# A nanobody against a WxcM-like domain

The surface in question is a stretch of β-strands and adjoining loops on a WxcM-like domain-containing protein from Desulfovibrio sp. X2. Acidic, basic and hydrophobic side chains lie close together there.

Target sequence: MHPKLTIVNLPVTGEFRPTKRAADDRGELHLIEDGASFGHLACFTLRPGPGRFRGGHSHRVRSEHLYVVSGSFEIECADLDTGERFALRLAPGDKAVIRPGLAHRLRALGEAGAGEATAVEYYEGAYDRDDDIPYAFDG

Starting nanobody: QVQLVESGGGLVQAGGSLRLSCAASGFTLSNYVMYWYRQAPGKEREWVAAIDNLRGDPEYADSVKGRFTISRDNAKNTVYLQMNSLKPEDTAVYYCYVFWDGDYWGQGTQVTVSA

Backbone model:
Amino acid sequence: MHPKLTIVNLPVTGEFRPTKRAADDRGELHLIEDGASFGHLACFTLRPGPGRFRGGHSHRVRSEHLYVVSGSFEIECADLDTGERFALRLAPGDKAVIRPGLAHRLRALGEAGAGEATAVEYYEGAYDRDDDIPYAFDG
Amino acid sequence: QVQLVESGGGLVQAGGSLRLSCAASGFTLSNYVMYWYRQAPGKEREWVAAIDNLRGDPEYADSVKGRFTISRDNAKNTVYLQMNSLKPEDTAVYYCYVFWDGDYWGQGTQVTVSA
Repeated sequence: MHPKLTIVNLPVTGEFRPTKRAADDRGELHLIEDGASFGHLACFTLRPGPGRFRGGHSHRVRSEHLYVVSGSFEIECADLDTGERFALRLAPGDKAVIRPGLAHRLRALGEAGAGEATAVEYYEGAYDRDDDIPYAFDG
Repeated sequence: QVQLVESGGGLVQAGGSLRLSCAASGFTLSNYVMYWYRQAPGKEREWVAAIDNLRGDPEYADSVKGRFTISRDNAKNTVYLQMNSLKPEDTAVYYCYVFWDGDYWGQGTQVTVSA
């Protein structure tokens, strides 16, 4: 457990829950967020392969929320306060909160037969370019 | 430099067990996600298991869940794959993998499960 990163997996369940996943013969339903306010919401895909990353930044003020819809990612992190570097695998249904001062980038994992990985991201406030601080993971 | 060396493969009867090892050098295992993959003849390489130091539980492909256990020994910088209740369809070359500053694969170790 890292103080700047929280990950929970949304359960697949028939129980009434404010956040969960459901699946039946019609497909899947992902109840990602309940009651939260946010001003920025995006969906992205990422193909596996060398040099294909998303992110490469930290946020000065806002927490980034990230939800994995399908496929898998590796998230590589650098804590700007402590210098700690680490990585985690993100699987479908994982809901992550990335707090200020944790630089991060994502790559899609190329499992057998896997196509693009898909995720949703959102923030409590509107998009603010000045809150997005580039970080060079490779140097 | 980063190196991964697998060992422990072999021939085993269906229902049997094997323990694979992956000795890592050139980086600190505990900060990164370590993976096991496998590749059967004529098939694409597939993910089997993953372990890191920060999450509570290791992760497994559905096809091996309940039968395989990934673990690590940080003092030895080694990752293990305990394979129980082996089936002929588990026959494959098993690879240890890490992404550190690039993709690093071990040489692989052959597991053959006879009927």

All structures and shifts in binding described here come from computation, and none has been checked by experiment. Residues are numbered sequentially along each chain, without an antibody numbering scheme. Each candidate makes its swaps in the running best, initially the starting nanobody.

## The binder's three CDRs

The first candidate combines N to E at position 31 in CDR1 with F to E at position 99 in CDR3, and is predicted to weaken binding. Neither it nor the starting nanobody can be placed reliably on the target, so no particular contact can be blamed.

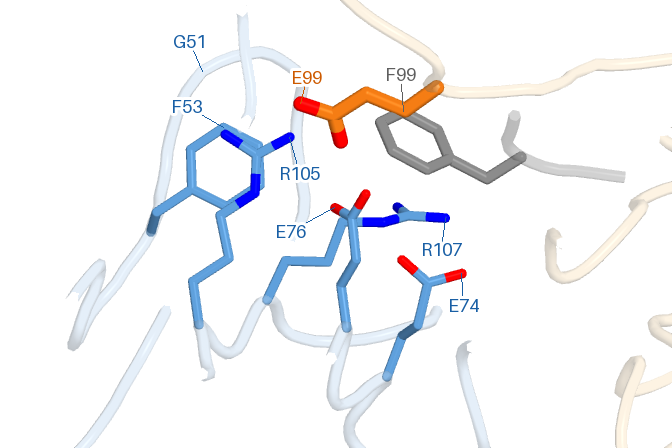
F to E at position 99, with the old side chain gray, the new one orange, and target residues including E76, R105 and R107 blue. Here and below, any dashes link polar atoms that lie close in one sampled model; some don't hold up in repeat predictions, and the text doesn't count them.

Next, L to E at position 54 in CDR2, with D to N at position 103 in CDR3, is predicted to weaken binding. A negative charge effectively moves between loops, but its surroundings are uncertain.

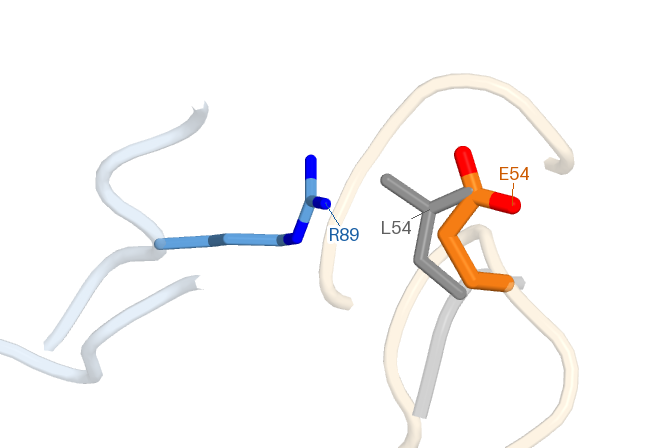
L to E at position 54 near target R89, with the old binder overlaid on the new pose.

Swapping V to R at position 33 in CDR1 lowers predicted affinity. A compact hydrophobic side chain becomes long and charged, though no dependable model shows what it meets.

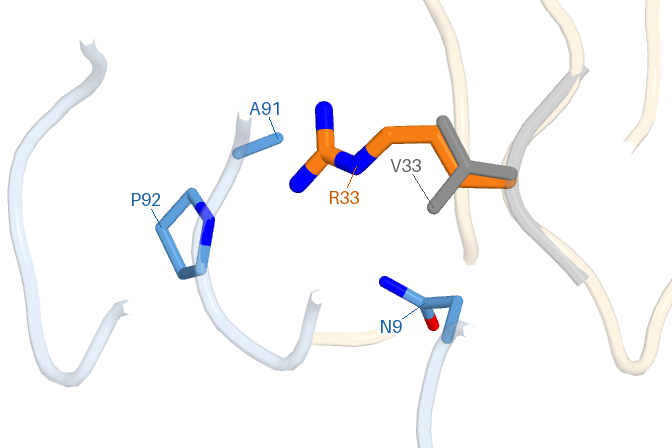
V to R at position 33 near target N9, A91 and P92, with the old binder overlaid on the new pose.

With N to F at position 31 and A to Y at position 50 in CDR2, binding is expected to weaken. Both swaps add aromatic bulk, and the binder's placement stays unresolved.

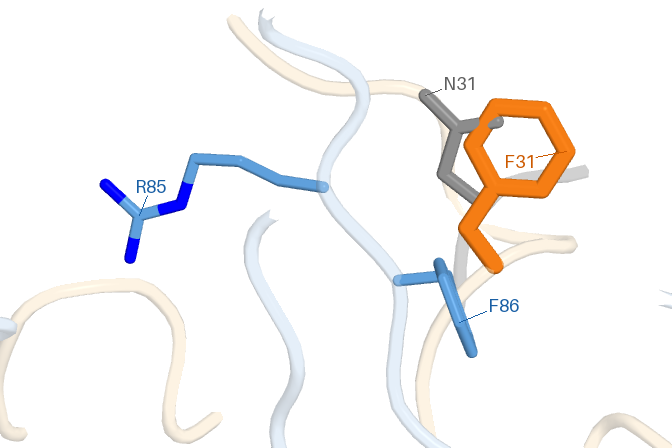
N to F at position 31, beside target R85 and F86.

Pairing Y to H at position 35 in CDR1 with R to L at position 55 in CDR2 is predicted to weaken binding. There are no trustworthy contacts to explain why.

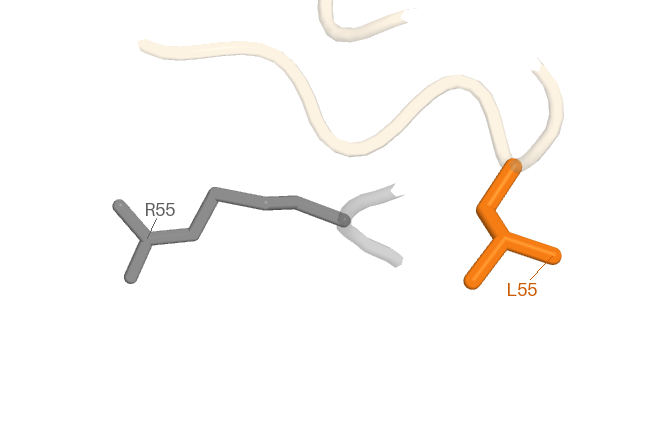
R to L at position 55, with the old binder overlaid on the new pose and no target residue near enough to draw.

Y to F at position 35 plus F to Y at position 99 gives weaker computed binding. One ring loses a hydroxyl and another gains one, without settling how the binder sits.

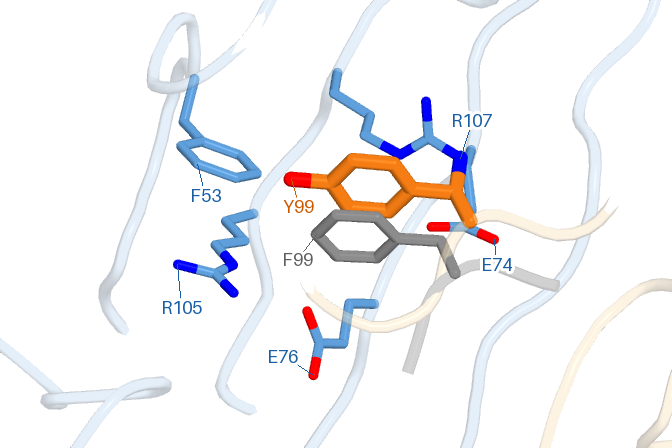
F to Y at position 99, among target F53, E74, E76, R105 and R107.

E to W at position 59 in CDR2 is predicted to weaken binding. Either the lost charge or the large new ring could be responsible, as the geometry is too uncertain to distinguish them.

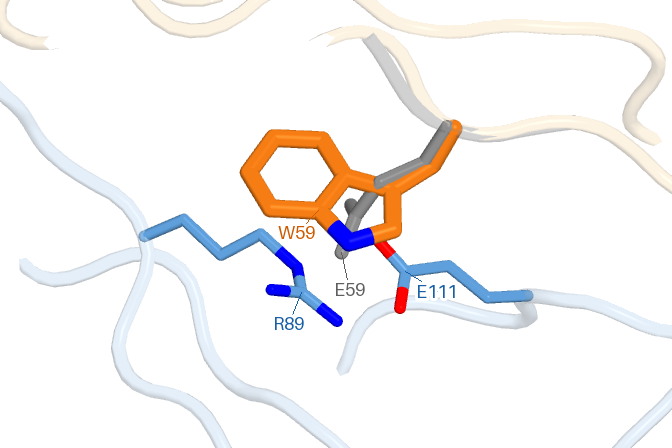
E to W at position 59 near target R89 and E111, with the old binder overlaid on the new pose.

For A to S at position 50 with Y to L at position 97 in CDR3, the prediction is weaker binding. Again no reliable structure offers a reason, and the starting nanobody remains the running best.

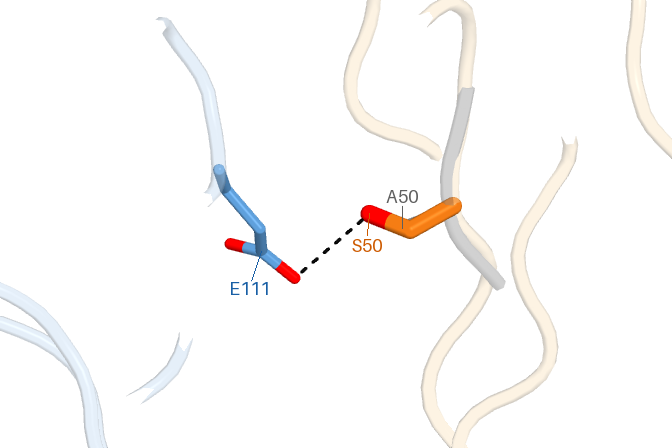
A to S at position 50 near target E111, with the old binder overlaid on the new pose.

L to F at position 54, together with F to R at position 99, is predicted to strengthen binding. The binder now takes up a credible position. Its F54 rests against target M1, I7 and L88, a hydrophobic group well suited to an aromatic ring. Its R99 lies against target F53 and forms salt bridges with target E76 and D138, despite the nearby positive charge of target R105.

Both swaps make chemical sense, but they arrive together, so neither can take the credit alone. Both are carried into the new running best.

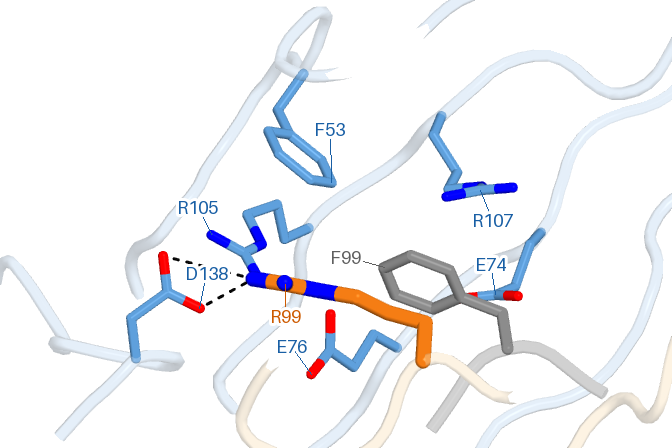
F to R at position 99, among target residues including F53, E76, R105 and D138.

## CDR1 and the target strand from E84 to A87

Y to N at position 32 leaves predicted binding about the same. Binder Y32 lies across target R85, F86 and A87, whereas the smaller asparagine only grazes A87. The ring's packing therefore seems to contribute less than its extent would suggest. The running best keeps Y32.

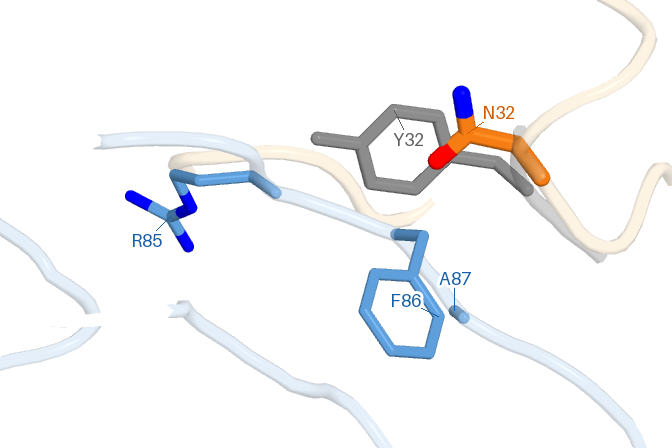
Y to N at position 32, beside target R85, F86 and A87.

N to L at position 31 is predicted to weaken binding. Binder N31 touches target F86 and shares a backbone-to-backbone hydrogen bond with target A87. Leucine might seem a natural neighbour for F86, yet with it the binder can no longer be placed reliably. Perhaps this spot prefers a side chain with a polar end. The swap is dropped.

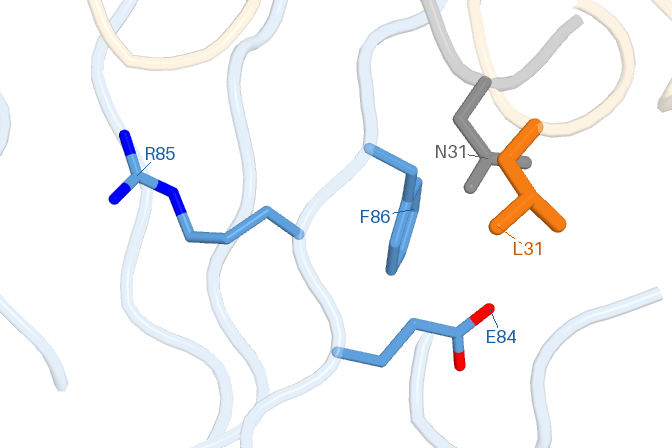
N to L at position 31, beside target E84, R85 and F86.

N to K at position 31 is predicted to strengthen binding. Lysine preserves the contact with target F86 and the backbone bond to A87, while adding a salt bridge to target E84. Its hydrocarbon stem can lie along a ring while its charged tip reaches an acid. That combination probably explains the gain, and the glutamate, phenylalanine and leucine tried here earlier cannot supply it. K31 joins the running best.

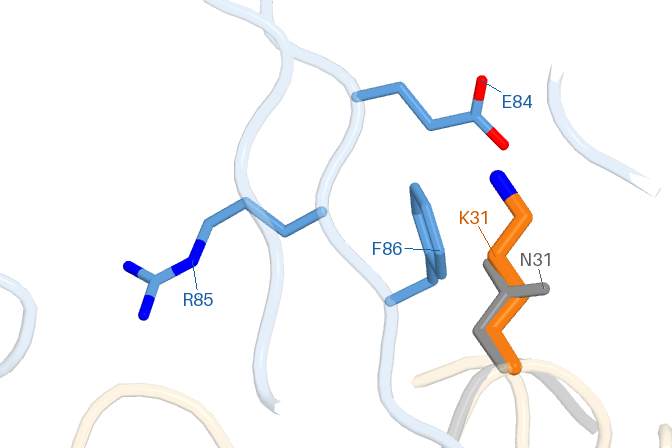
N to K at position 31, beside target E84, R85 and F86.

## Around target D94, E76 and R85

R to L at position 55, this time alone, is predicted to weaken binding greatly. Binder R55 forms a salt bridge with target D94 and leans on target R89 and A91. Leucine removes a possible repulsion from R89, but also gives up the bridge, and the model no longer settles on a binding position. The pairing with D94 seems to outweigh the like-charge cost, and R55 stays.

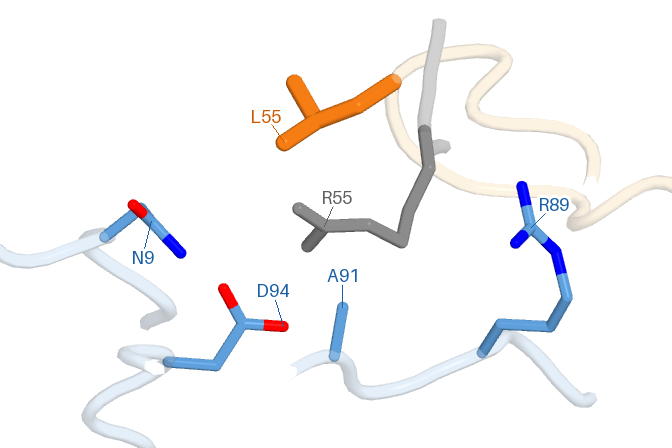
R to L at position 55 near target N9, R89, A91 and D94, with the variant overlaid on the earlier design's pose.

With R to E at position 99, predicted affinity falls steeply. Arginine bridges to target E76 and D138, whereas glutamate brings a negative charge close to both. Glutamate does gain salt bridges to target R105 and R107, but a hydrogen bond from binder Y35 to R107 disappears. Although this patch offers partners of either sign, complementing its acids appears to matter more. The running best retains R99.

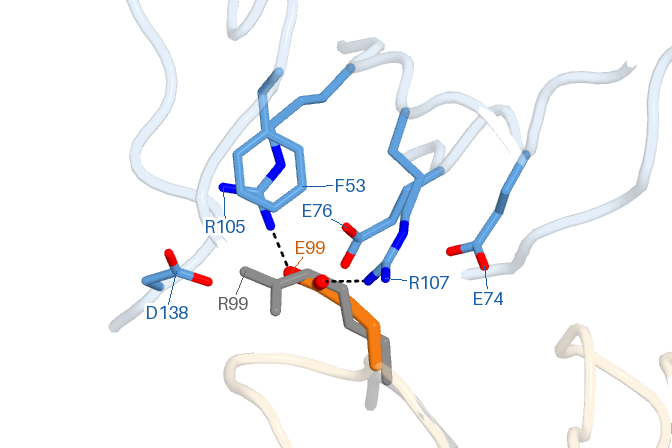
R to E at position 99, among target residues including E76, R105, R107 and D138.

Y to D at position 32 is predicted to weaken binding severely. In the running best, Y32 contacts target R85 and F86 and hydrogen-bonds to the backbone of R85. With aspartate, the whole arrangement becomes uncertain. Similarly sized asparagine is tolerated in the earlier design with N31, so charge is a likelier culprit than the missing ring. Repulsion from target E84 is one possibility, though no contact establishes it. Y32 stays.

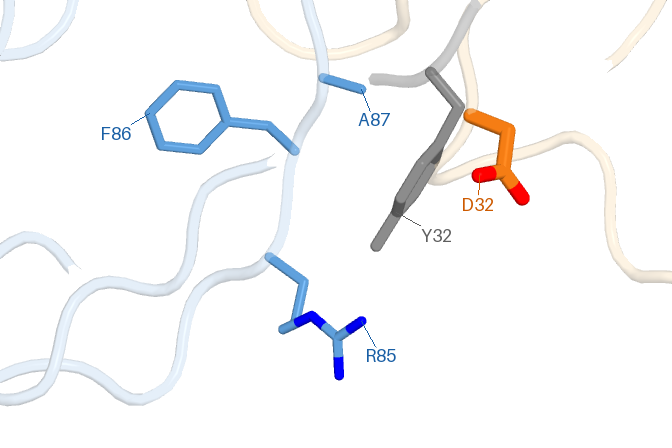
Y to D at position 32, beside target R85, F86 and A87.

Combining I to K at position 51 in CDR2 with R to Y at position 99 gives much weaker predicted binding. Binder I51 only brushes target R89, and lysine finds no lasting partner. Binder Y99 fits against target F53, E76 and R107 and hydrogen-bonds to R105 and D138. However, arginine's salt bridges are gone, as is the bond from binder Y35 to target R107.

Losing the positive charge at 99 would fit the glutamate result, although the swap at 51 may share the blame. Neither is kept.

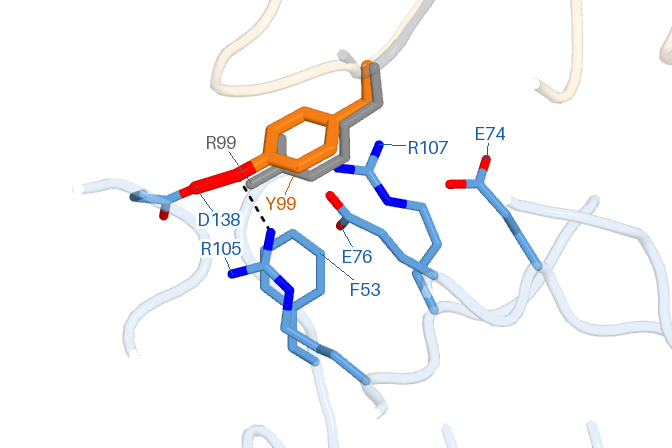
R to Y at position 99, among target residues including F53, E76, R105, R107 and D138.

## Backbone contacts and the patch around target E74

W to Y at position 100 in CDR3 is predicted to strengthen binding. Either residue hydrogen-bonds through its backbone to target R85, so the contacts do not explain the improvement. Y100 is carried into the running best.

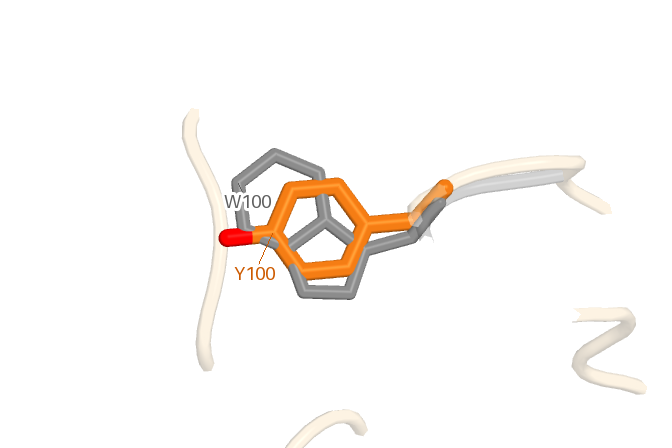
W to Y at position 100, with no target residue near enough to draw.

Y to S at position 35, with D to S at position 57 in CDR2, makes little difference to predicted binding. Binder Y35 hydrogen-bonds to target E74 and sits against E74 and L109, contacts that serine gives up. Position 57 keeps its backbone bond to target R89, and binder K31 gains a hydrogen bond to the backbone of target R85. The gain may offset the losses, or Y35 may contribute little here. Neither swap is adopted.

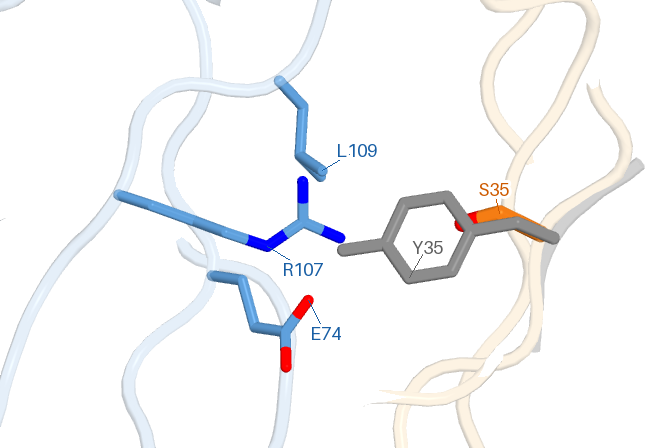
Y to S at position 35, near target E74, R107 and L109.

## The interface as a whole

The best design overall carries N to K at position 31, L to F at position 54, F to R at position 99 and W to Y at position 100. It is predicted to bind far more strongly than the starting nanobody, with moderate confidence in the modelled interface.

Final sequence: QVQLVESGGGLVQAGGSLRLSCAASGFTLSKYVMYWYRQAPGKEREWVAAIDNFRGDPEYADSVKGRFTISRDNAKNTVYLQMNSLKPEDTAVYYCYVRYDGDYWGQGTQVTVSA

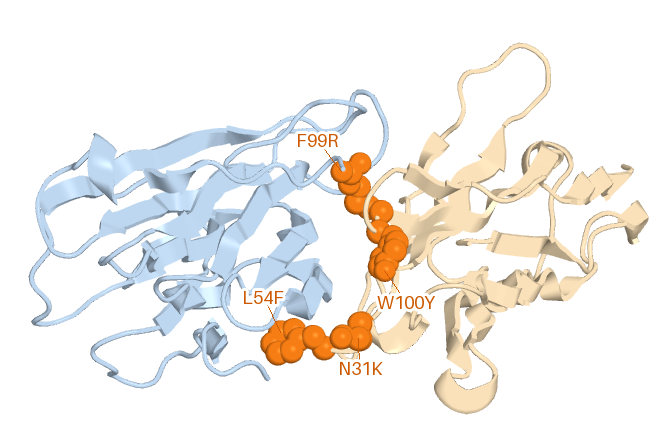
The final complex, with the target pale blue, the binder pale orange and side chains that differ from the start shown as orange spheres.

The predictions favor long, positively charged side chains facing the target's acids: binder K31 opposite E84, R55 opposite D94, and R99 opposite E76 and D138. They also favor tyrosine over tryptophan at 100, for reasons that remain unclear. An aromatic ring at 54 appears to suit target M1, I7 and L88, although that swap is never tested alone.

Unchanged residues complete the modelled interface. Binder D52 and E59 form salt bridges with target R89, binder V33 nestles against target E74 and A87 to R89, and binder Y97 hydrogen-bonds to target R107. Framework W47 covers target G110 and E111. Binder positions 32, 35 and 57 show some tolerance for small, neutral polar side chains.

The predictions argue most strongly against an acid at 32 or 99 and against leucine in place of R55. They also disfavor leucine at 31 and, in the starting design, arginine at 33 or tryptophan at 59. On this mixed surface, they favor matching each charge to its local partners while preserving the hydrophobic packing between them.